# Mutations on a nanobody against the ribonuclease P protein

The surface that this nanobody covers is basic and partly greasy: arginines and lysines surround small hydrophobic patches on helices, strands and loops. It belongs to the protein component of ribonuclease P from Alphaproteobacteria, perhaps one domain of it. Everything here, structures and outcomes alike, is computed; nothing has been measured in an assay.

Target sequence: MIQRLKTRRQFLRVAAENRKWAAPGIVLQAAPQPSDDRTGDNGPRYGLTVSKRVGNAVTRNRARRRLRAVAEEILPTIASTEYDYVLIGRKGTPSRDFSALRKDLKTGLEKLGALRELNNDNDAPDRAH

Starting nanobody: QVQLVESGGSLVQPGGSLRLSCAASGRTFNVNSMGWFRQAPGKEREFVAAISLFLGETNYADSAKGRFTLSRDNTKNTVYLQMNSLKPDDTAVYYCAASVLPWFTEDEEWYQYWGQGTQVTVSS

Numbering simply runs along each chain, not by an antibody scheme. In the starting model, the nanobody's first loop (CDR1) sits by the target's Asn18, Ala16 and Lys20. The second (CDR2) reaches the target's Lys20, Ala22, Val27, Arg53 and Arg90. The long third loop (CDR3) covers the helix residues Arg8, Phe11, Leu12, Ala15 and Ala16 and extends to Lys52, Arg53 and Ile88. Each trial starts from the best design so far.

## Trial 1: Phe54 to Gln, Asn59 to Glu

Both mutations are in CDR2. Phe54 packs against the target's Lys20 and Ala22, and Asn59 against its Arg53.

Predicted affinity decreases sharply, and the best design so far stays unchanged. The model gives no reliable placement for either new residue. Glutamine is polar and lacks the aromatic ring, which probably suits the patch at Ala22 poorly, though the trial cannot separate the two mutations.

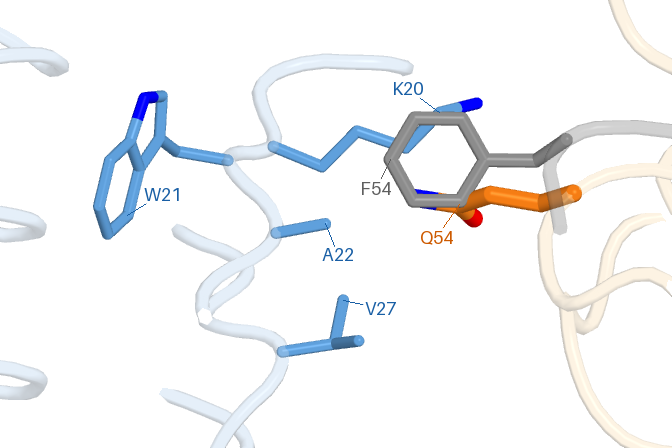
Phe54 to Gln in close-up, old side chain gray, new one orange, with the target's Lys20, Trp21, Ala22 and Val27 in blue. The close-ups each come from a single predicted structure, whose polar contacts are dashed; the text follows the consensus of the predictions, so the two can differ.

## Trial 2: Phe54 to Leu, Thr58 to Lys

Phe54 is again the residue on the target's Lys20 and Ala22. Thr58, also in CDR2, only grazes the target's Arg53.

This pair is predicted to destabilize the complex severely, so neither mutation is kept. Again the new contacts cannot be placed with confidence. Leucine is greasy but smaller than phenylalanine, and a lysine near Arg53 sets two positive charges close together; either could contribute.

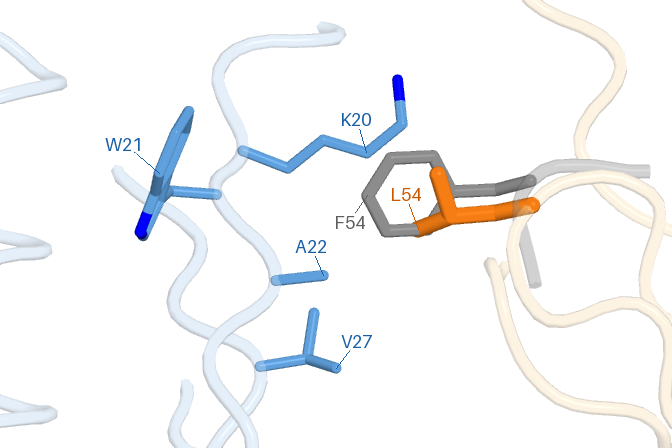
Phe54 to Leu, shown with the target's Lys20, Trp21, Ala22 and Val27.

## Trial 3: Phe29 to Tyr, Thr58 to Val

Phe29, in CDR1, packs on the target's Asn18 and hydrogen-bonds to it through its backbone. Thr58 makes its slight contact with Arg53.

Predicted affinity is essentially unchanged, and the best design so far stands. Tyr29 keeps the backbone hydrogen bond, and Val58 gains one to the target's Arg53. Tyrosine retains the aromatic ring, which may be why the swap is tolerated.

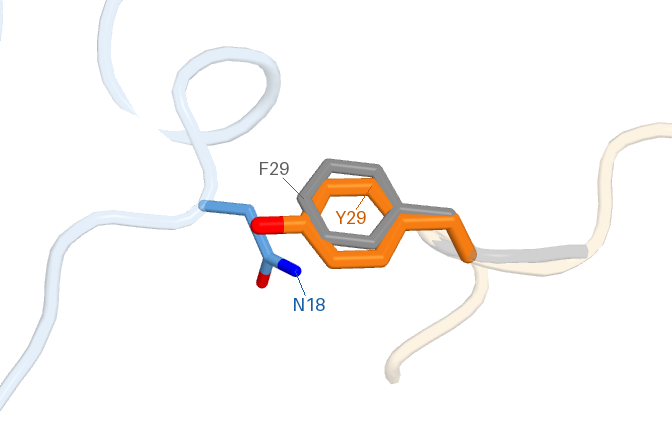
Phe29 to Tyr beside the target's Asn18.

## Trial 4: Thr58 to Trp, Trp110 to Gln

Thr58 lies at the edge of the contact with Arg53. Trp110, in CDR3, packs on the target's Arg8, Phe11 and Leu12.

The double mutant ranks far lower and is dropped. Neither new side chain has a dependable position in the model. Glutamine offers much less hydrophobic surface to Phe11 and Leu12, a likely cost, but the bulky Trp58 could also be to blame.

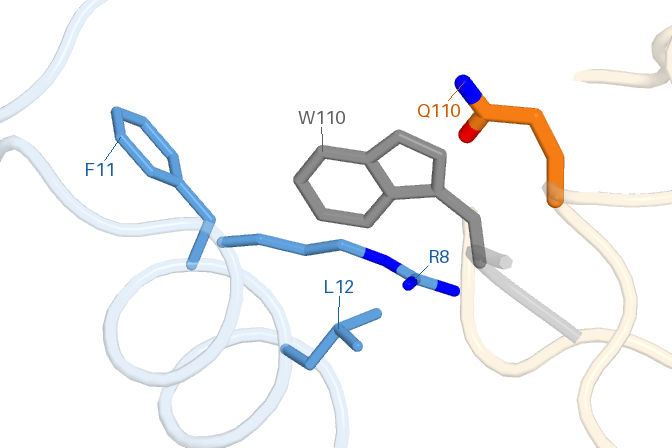
Trp110 to Gln, with the target's Arg8, Phe11 and Leu12.

## Trial 5: Ser33 to Thr, Trp103 to Glu

Ser33, in CDR1, has no steady contact with the target. Trp103, in CDR3, packs on the target's Thr49 and Ile88.

The pair is predicted to boost binding, and both mutations are carried forward. Glu103 forms a salt bridge with the target's Arg53 and a hydrogen bond to its Ser51, while the nanobody's Pro102 now also packs on Ile88. Thr33 still touches nothing steadily, so the new opposite-charge pairing is the likelier source of the gain.

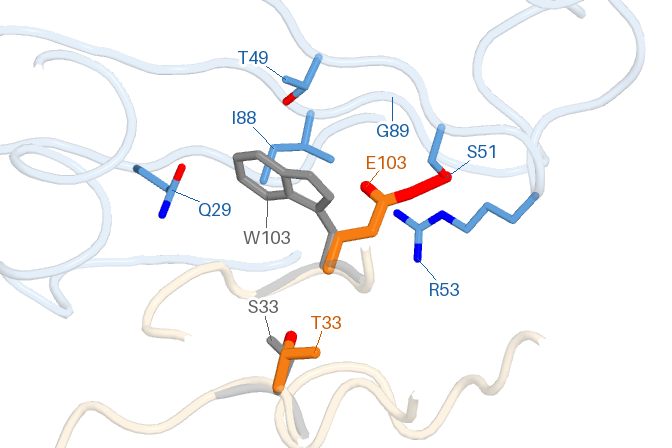
Trp103 to Glu and Ser33 to Thr, with the target's Gln29, Thr49, Ser51, Arg53, Ile88 and Gly89.

## Trial 6: Phe29 to Ser, Ser52 to Asp

Phe29 holds the target's Asn18 with a backbone hydrogen bond. Ser52, in CDR2, makes no steady contact.

Predicted affinity is far lower, and both mutations are discarded. The contacts do not explain this well: Ser29 keeps the backbone bond, and Asp52 even gains a salt bridge with the target's Arg53. Losing the large hydrophobic side chain at 29 is one possible cost.

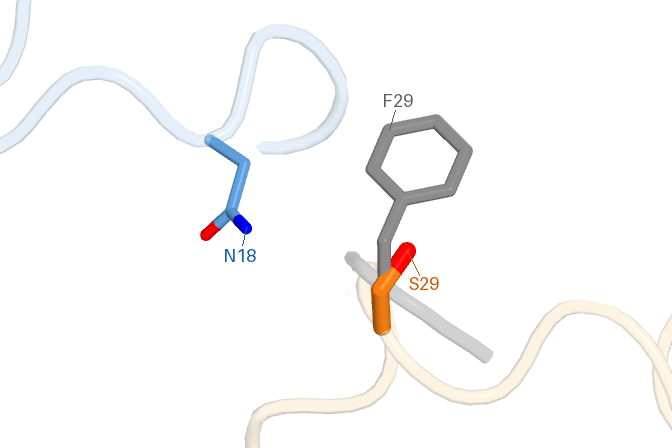
Phe29 to Ser beside the target's Asn18.

## Trial 7: Asn30 to Ser, Trp110 to Arg

Asn30, in CDR1, hydrogen-bonds to the backbone of the target's Ala16. Trp110 packs on Arg8, Phe11 and Leu12.

The change is predicted to diminish binding greatly, and the best design so far is retained. The model no longer places either residue reliably. Arg110 would bring a positive charge towards the target's Arg8, a plausible source of repulsion, though Ser30 may share in the loss.

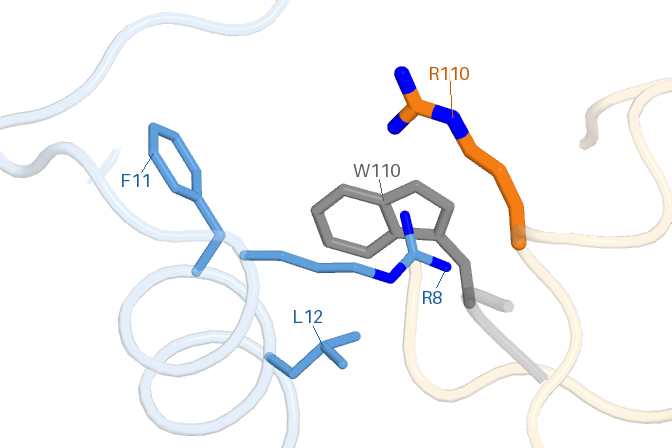
Trp110 to Arg, with the target's Arg8, Phe11 and Leu12.

## Trial 8: Pro102 to Leu, Glu109 to Trp

Both residues are in CDR3. Pro102 packs on the target's Lys20, Gln29 and Ile88; Glu109 packs on Arg8 and forms a salt bridge with it.

The complex is predicted to be much less stable, and the mutations are not kept. Leu102 keeps all three of proline's contacts. Trp109 still packs on Arg8 but, being uncharged, loses the salt bridge, which probably accounts for part of the drop.

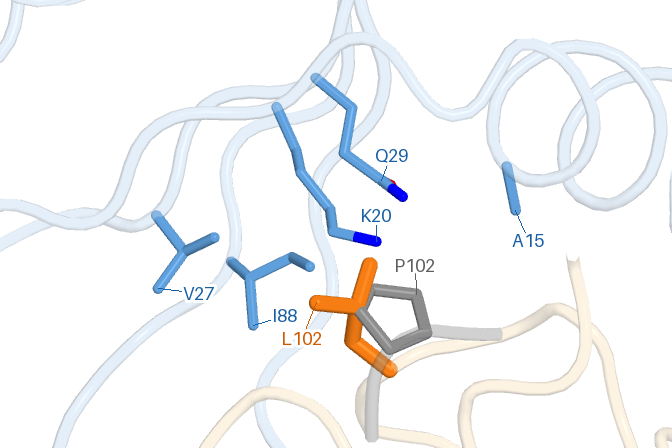
Pro102 to Leu, with the target's Ala15, Lys20, Val27, Gln29 and Ile88.

## Trial 9: Asn32 to Tyr, Gln112 to Asp

Asn32, in CDR1, hydrogen-bonds to the target's Asn18 and Lys20. Gln112, near the end of CDR3, just reaches Leu12.

This variant ranks far lower, leaving the best design so far in place. No trustworthy contacts emerge at either position. Tyrosine is much larger than asparagine, and aspartate puts a charge near greasy Leu12; the trial does not say which matters more.

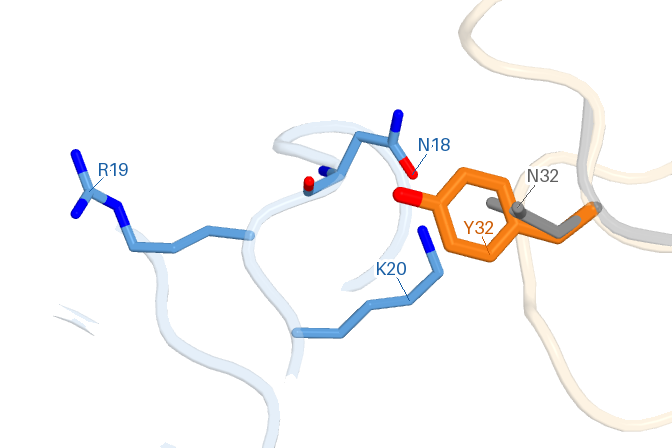
Asn32 to Tyr, laid onto the earlier design's pose, with the target's Asn18, Arg19 and Lys20.

## Trial 10: Phe29 to Ile, Phe104 to Leu

Phe29 contributes its backbone hydrogen bond to Asn18. Phe104, in CDR3, packs on the target's Arg53.

Predicted affinity hardly moves, and neither mutation is adopted. Ile29 keeps the backbone bond, while Leu104 only skims Ser51 and Arg53. Asn30 loses its bond to Ala16 and Glu106 its salt bridge with Lys52, but Glu103 gains contacts with Thr49 and Ile88, which may offset those losses.

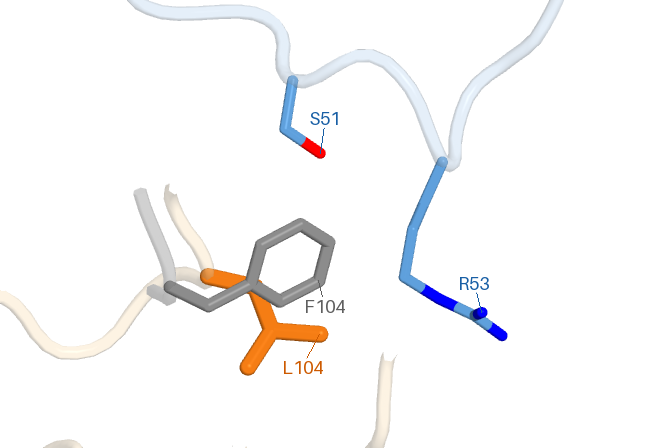
Phe104 to Leu, with the target's Ser51 and Arg53.

## Trial 11: Ser99 to Thr, Gln112 to Leu

Ser99, at the start of CDR3, has no steady contact. Gln112 lies at the margin of the target's Leu12.

Predicted affinity increases, and both mutations join the best design so far. Leu112 now packs on Leu12, and Thr99 brushes the same residue. Replacing a polar side chain with a greasy one beside a leucine is the likely benefit, although Thr99 may help.

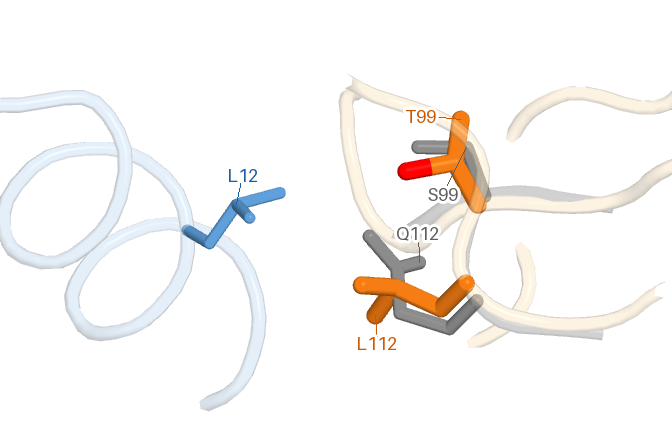
Gln112 to Leu and Ser99 to Thr around the target's Leu12.

## Trial 12: Asn32 to Gln, Leu55 to Trp

Asn32 hydrogen-bonds to Asn18 and Lys20. Leu55, in CDR2, lightly touches the target's Ala22, Val27 and Arg90.

The pair is predicted to weaken binding, so the best design so far does not change. Gln32 preserves both hydrogen bonds, and Trp55 packs on Val27, Arg53 and Arg90. Yet Phe54 loses Ala22, and Pro102 loses Lys20 and Gln29. The larger Trp55 may gain its contacts at its neighbors' expense.

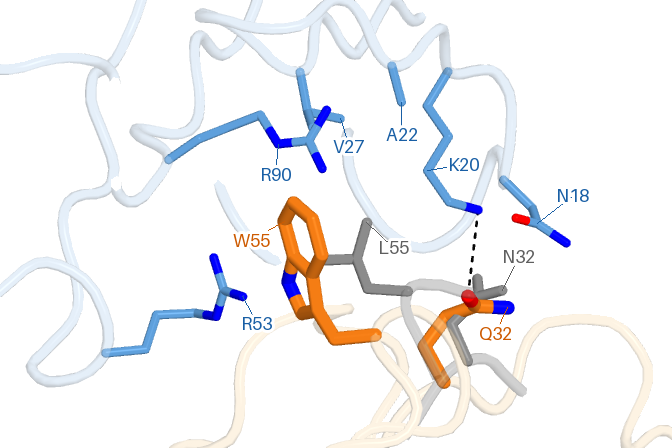
Leu55 to Trp and Asn32 to Gln, with the target's Asn18, Lys20, Ala22, Val27, Arg53 and Arg90.

## Trial 13: Leu101 to Thr, Glu109 to Tyr

Leu101, in CDR3, packs on the target's Leu12. Glu109 holds Arg8 by packing and a salt bridge.

Predicted affinity is lower, and both mutations are set aside. Thr101 has only faint contact with Leu12 and Ala15. Tyr109 packs on Arg8 without the salt bridge, and Leu112 loses its packing on Leu12. Less greasy contact and a missing negative charge both fit the decline.

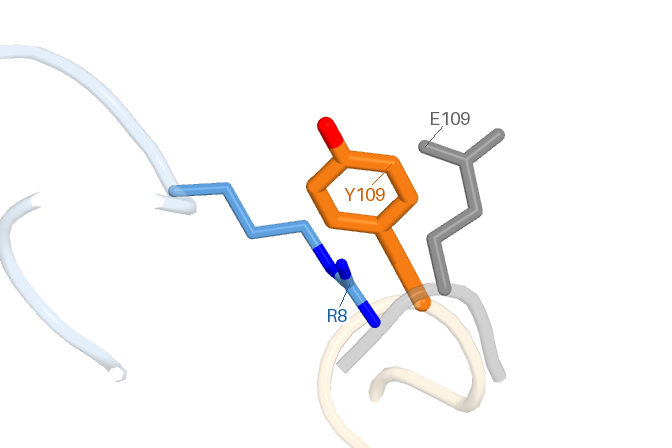
Glu109 to Tyr beside the target's Arg8.

## Trial 14: Pro102 to Ser, Leu112 to Ile

Pro102 packs on Lys20, Gln29 and Ile88, and Leu112 on Leu12.

The pair is predicted to destabilize the complex strongly, and it goes no further. Ser102 trades its packing for a hydrogen bond to Gln29, and Ile112 barely meets Leu12. The lost hydrophobic contact at both positions is a reasonable explanation.

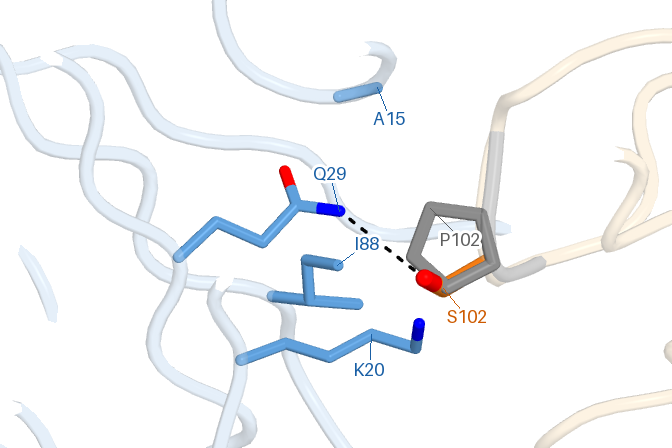
Pro102 to Ser, with the target's Ala15, Lys20, Gln29 and Ile88.

## Trial 15: Glu57 to Asp, Phe104 to Trp

Glu57, in CDR2, now forms its salt bridge with the target's Arg53, rather than Arg90 as in the starting model. Phe104 packs on Arg53.

The double mutant ranks higher and becomes the best design so far. Asp57 keeps the salt bridge, and Trp104 packs on both Lys52 and Arg53. The broader aromatic surface probably helps, but Asp57 cannot be ruled out as a contributor.

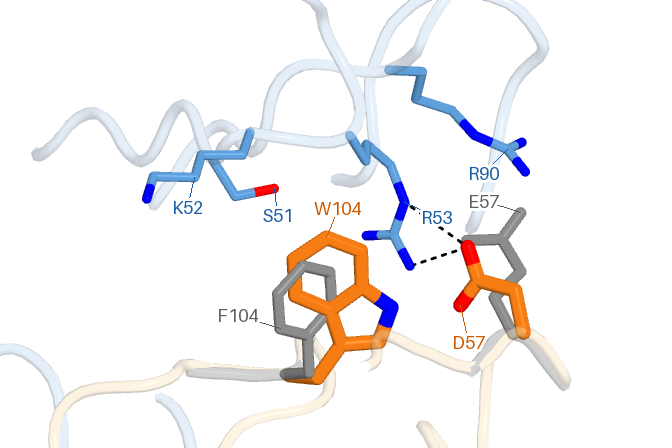
Phe104 to Trp and Glu57 to Asp, with the target's Ser51, Lys52, Arg53 and Arg90.

## The overall best design

The design from Trial 15 is the overall best, with predicted affinity far higher than the start's. It carries Ser33 to Thr, Glu57 to Asp, Ser99 to Thr, Trp103 to Glu, Phe104 to Trp and Gln112 to Leu.

Final nanobody: QVQLVESGGSLVQPGGSLRLSCAASGRTFNVNTMGWFRQAPGKEREFVAAISLFLGDTNYADSAKGRFTLSRDNTKNTVYLQMNSLKPDDTAVYYCAATVLPEWTEDEEWYLYWGQGTQVTVSS

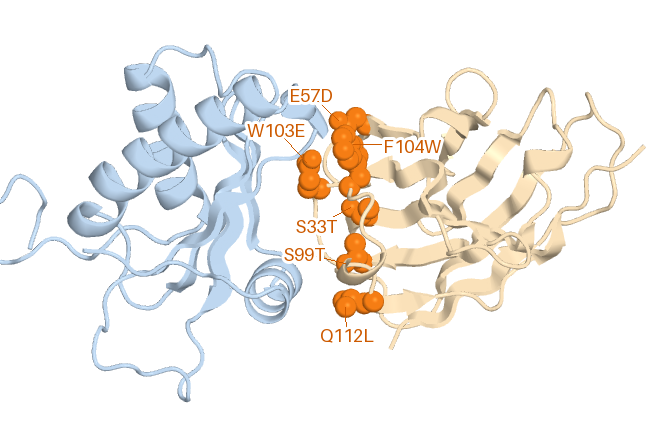
The whole final complex, target pale blue and nanobody pale orange, with the side chains that differ from the start as orange spheres.

## What this target wants from a binder

The predictions favor acids facing the target's arginines and lysines: Asp57 and Glu103 at Arg53, Glu106 at Lys52, and Glu109 at Arg8. Both uncharged aromatics tried at 109 come with losses, each alongside another mutation.

Over the helix, they favor greasy side chains: Leu101 and Leu112 on Leu12, and Trp110 across Arg8, Phe11 and Leu12. Polar or positively charged replacements for Trp110 appear only in variants that fall sharply. At 112, leucine looks better than glutamine, aspartate or isoleucine, always with a partner mutation present.

Phe54 is best left alone on current evidence, as is Pro102, whose packing spans Lys20, Gln29 and Ile88. Trp104 suits the Lys52 and Arg53 surface. Asn32 supplies hydrogen bonds to Asn18 and Lys20; glutamine can reproduce them, but its variant still ranks lower. Position 29 seems to accept tyrosine or isoleucine, with serine doubtful.

The designs to avoid, by these predictions, put positive charge near Arg8 or Arg53, or add bulk that disturbs neighboring contacts. New contacts alone are not enough: Trp55 and Asp52 both gain them in variants that rank lower.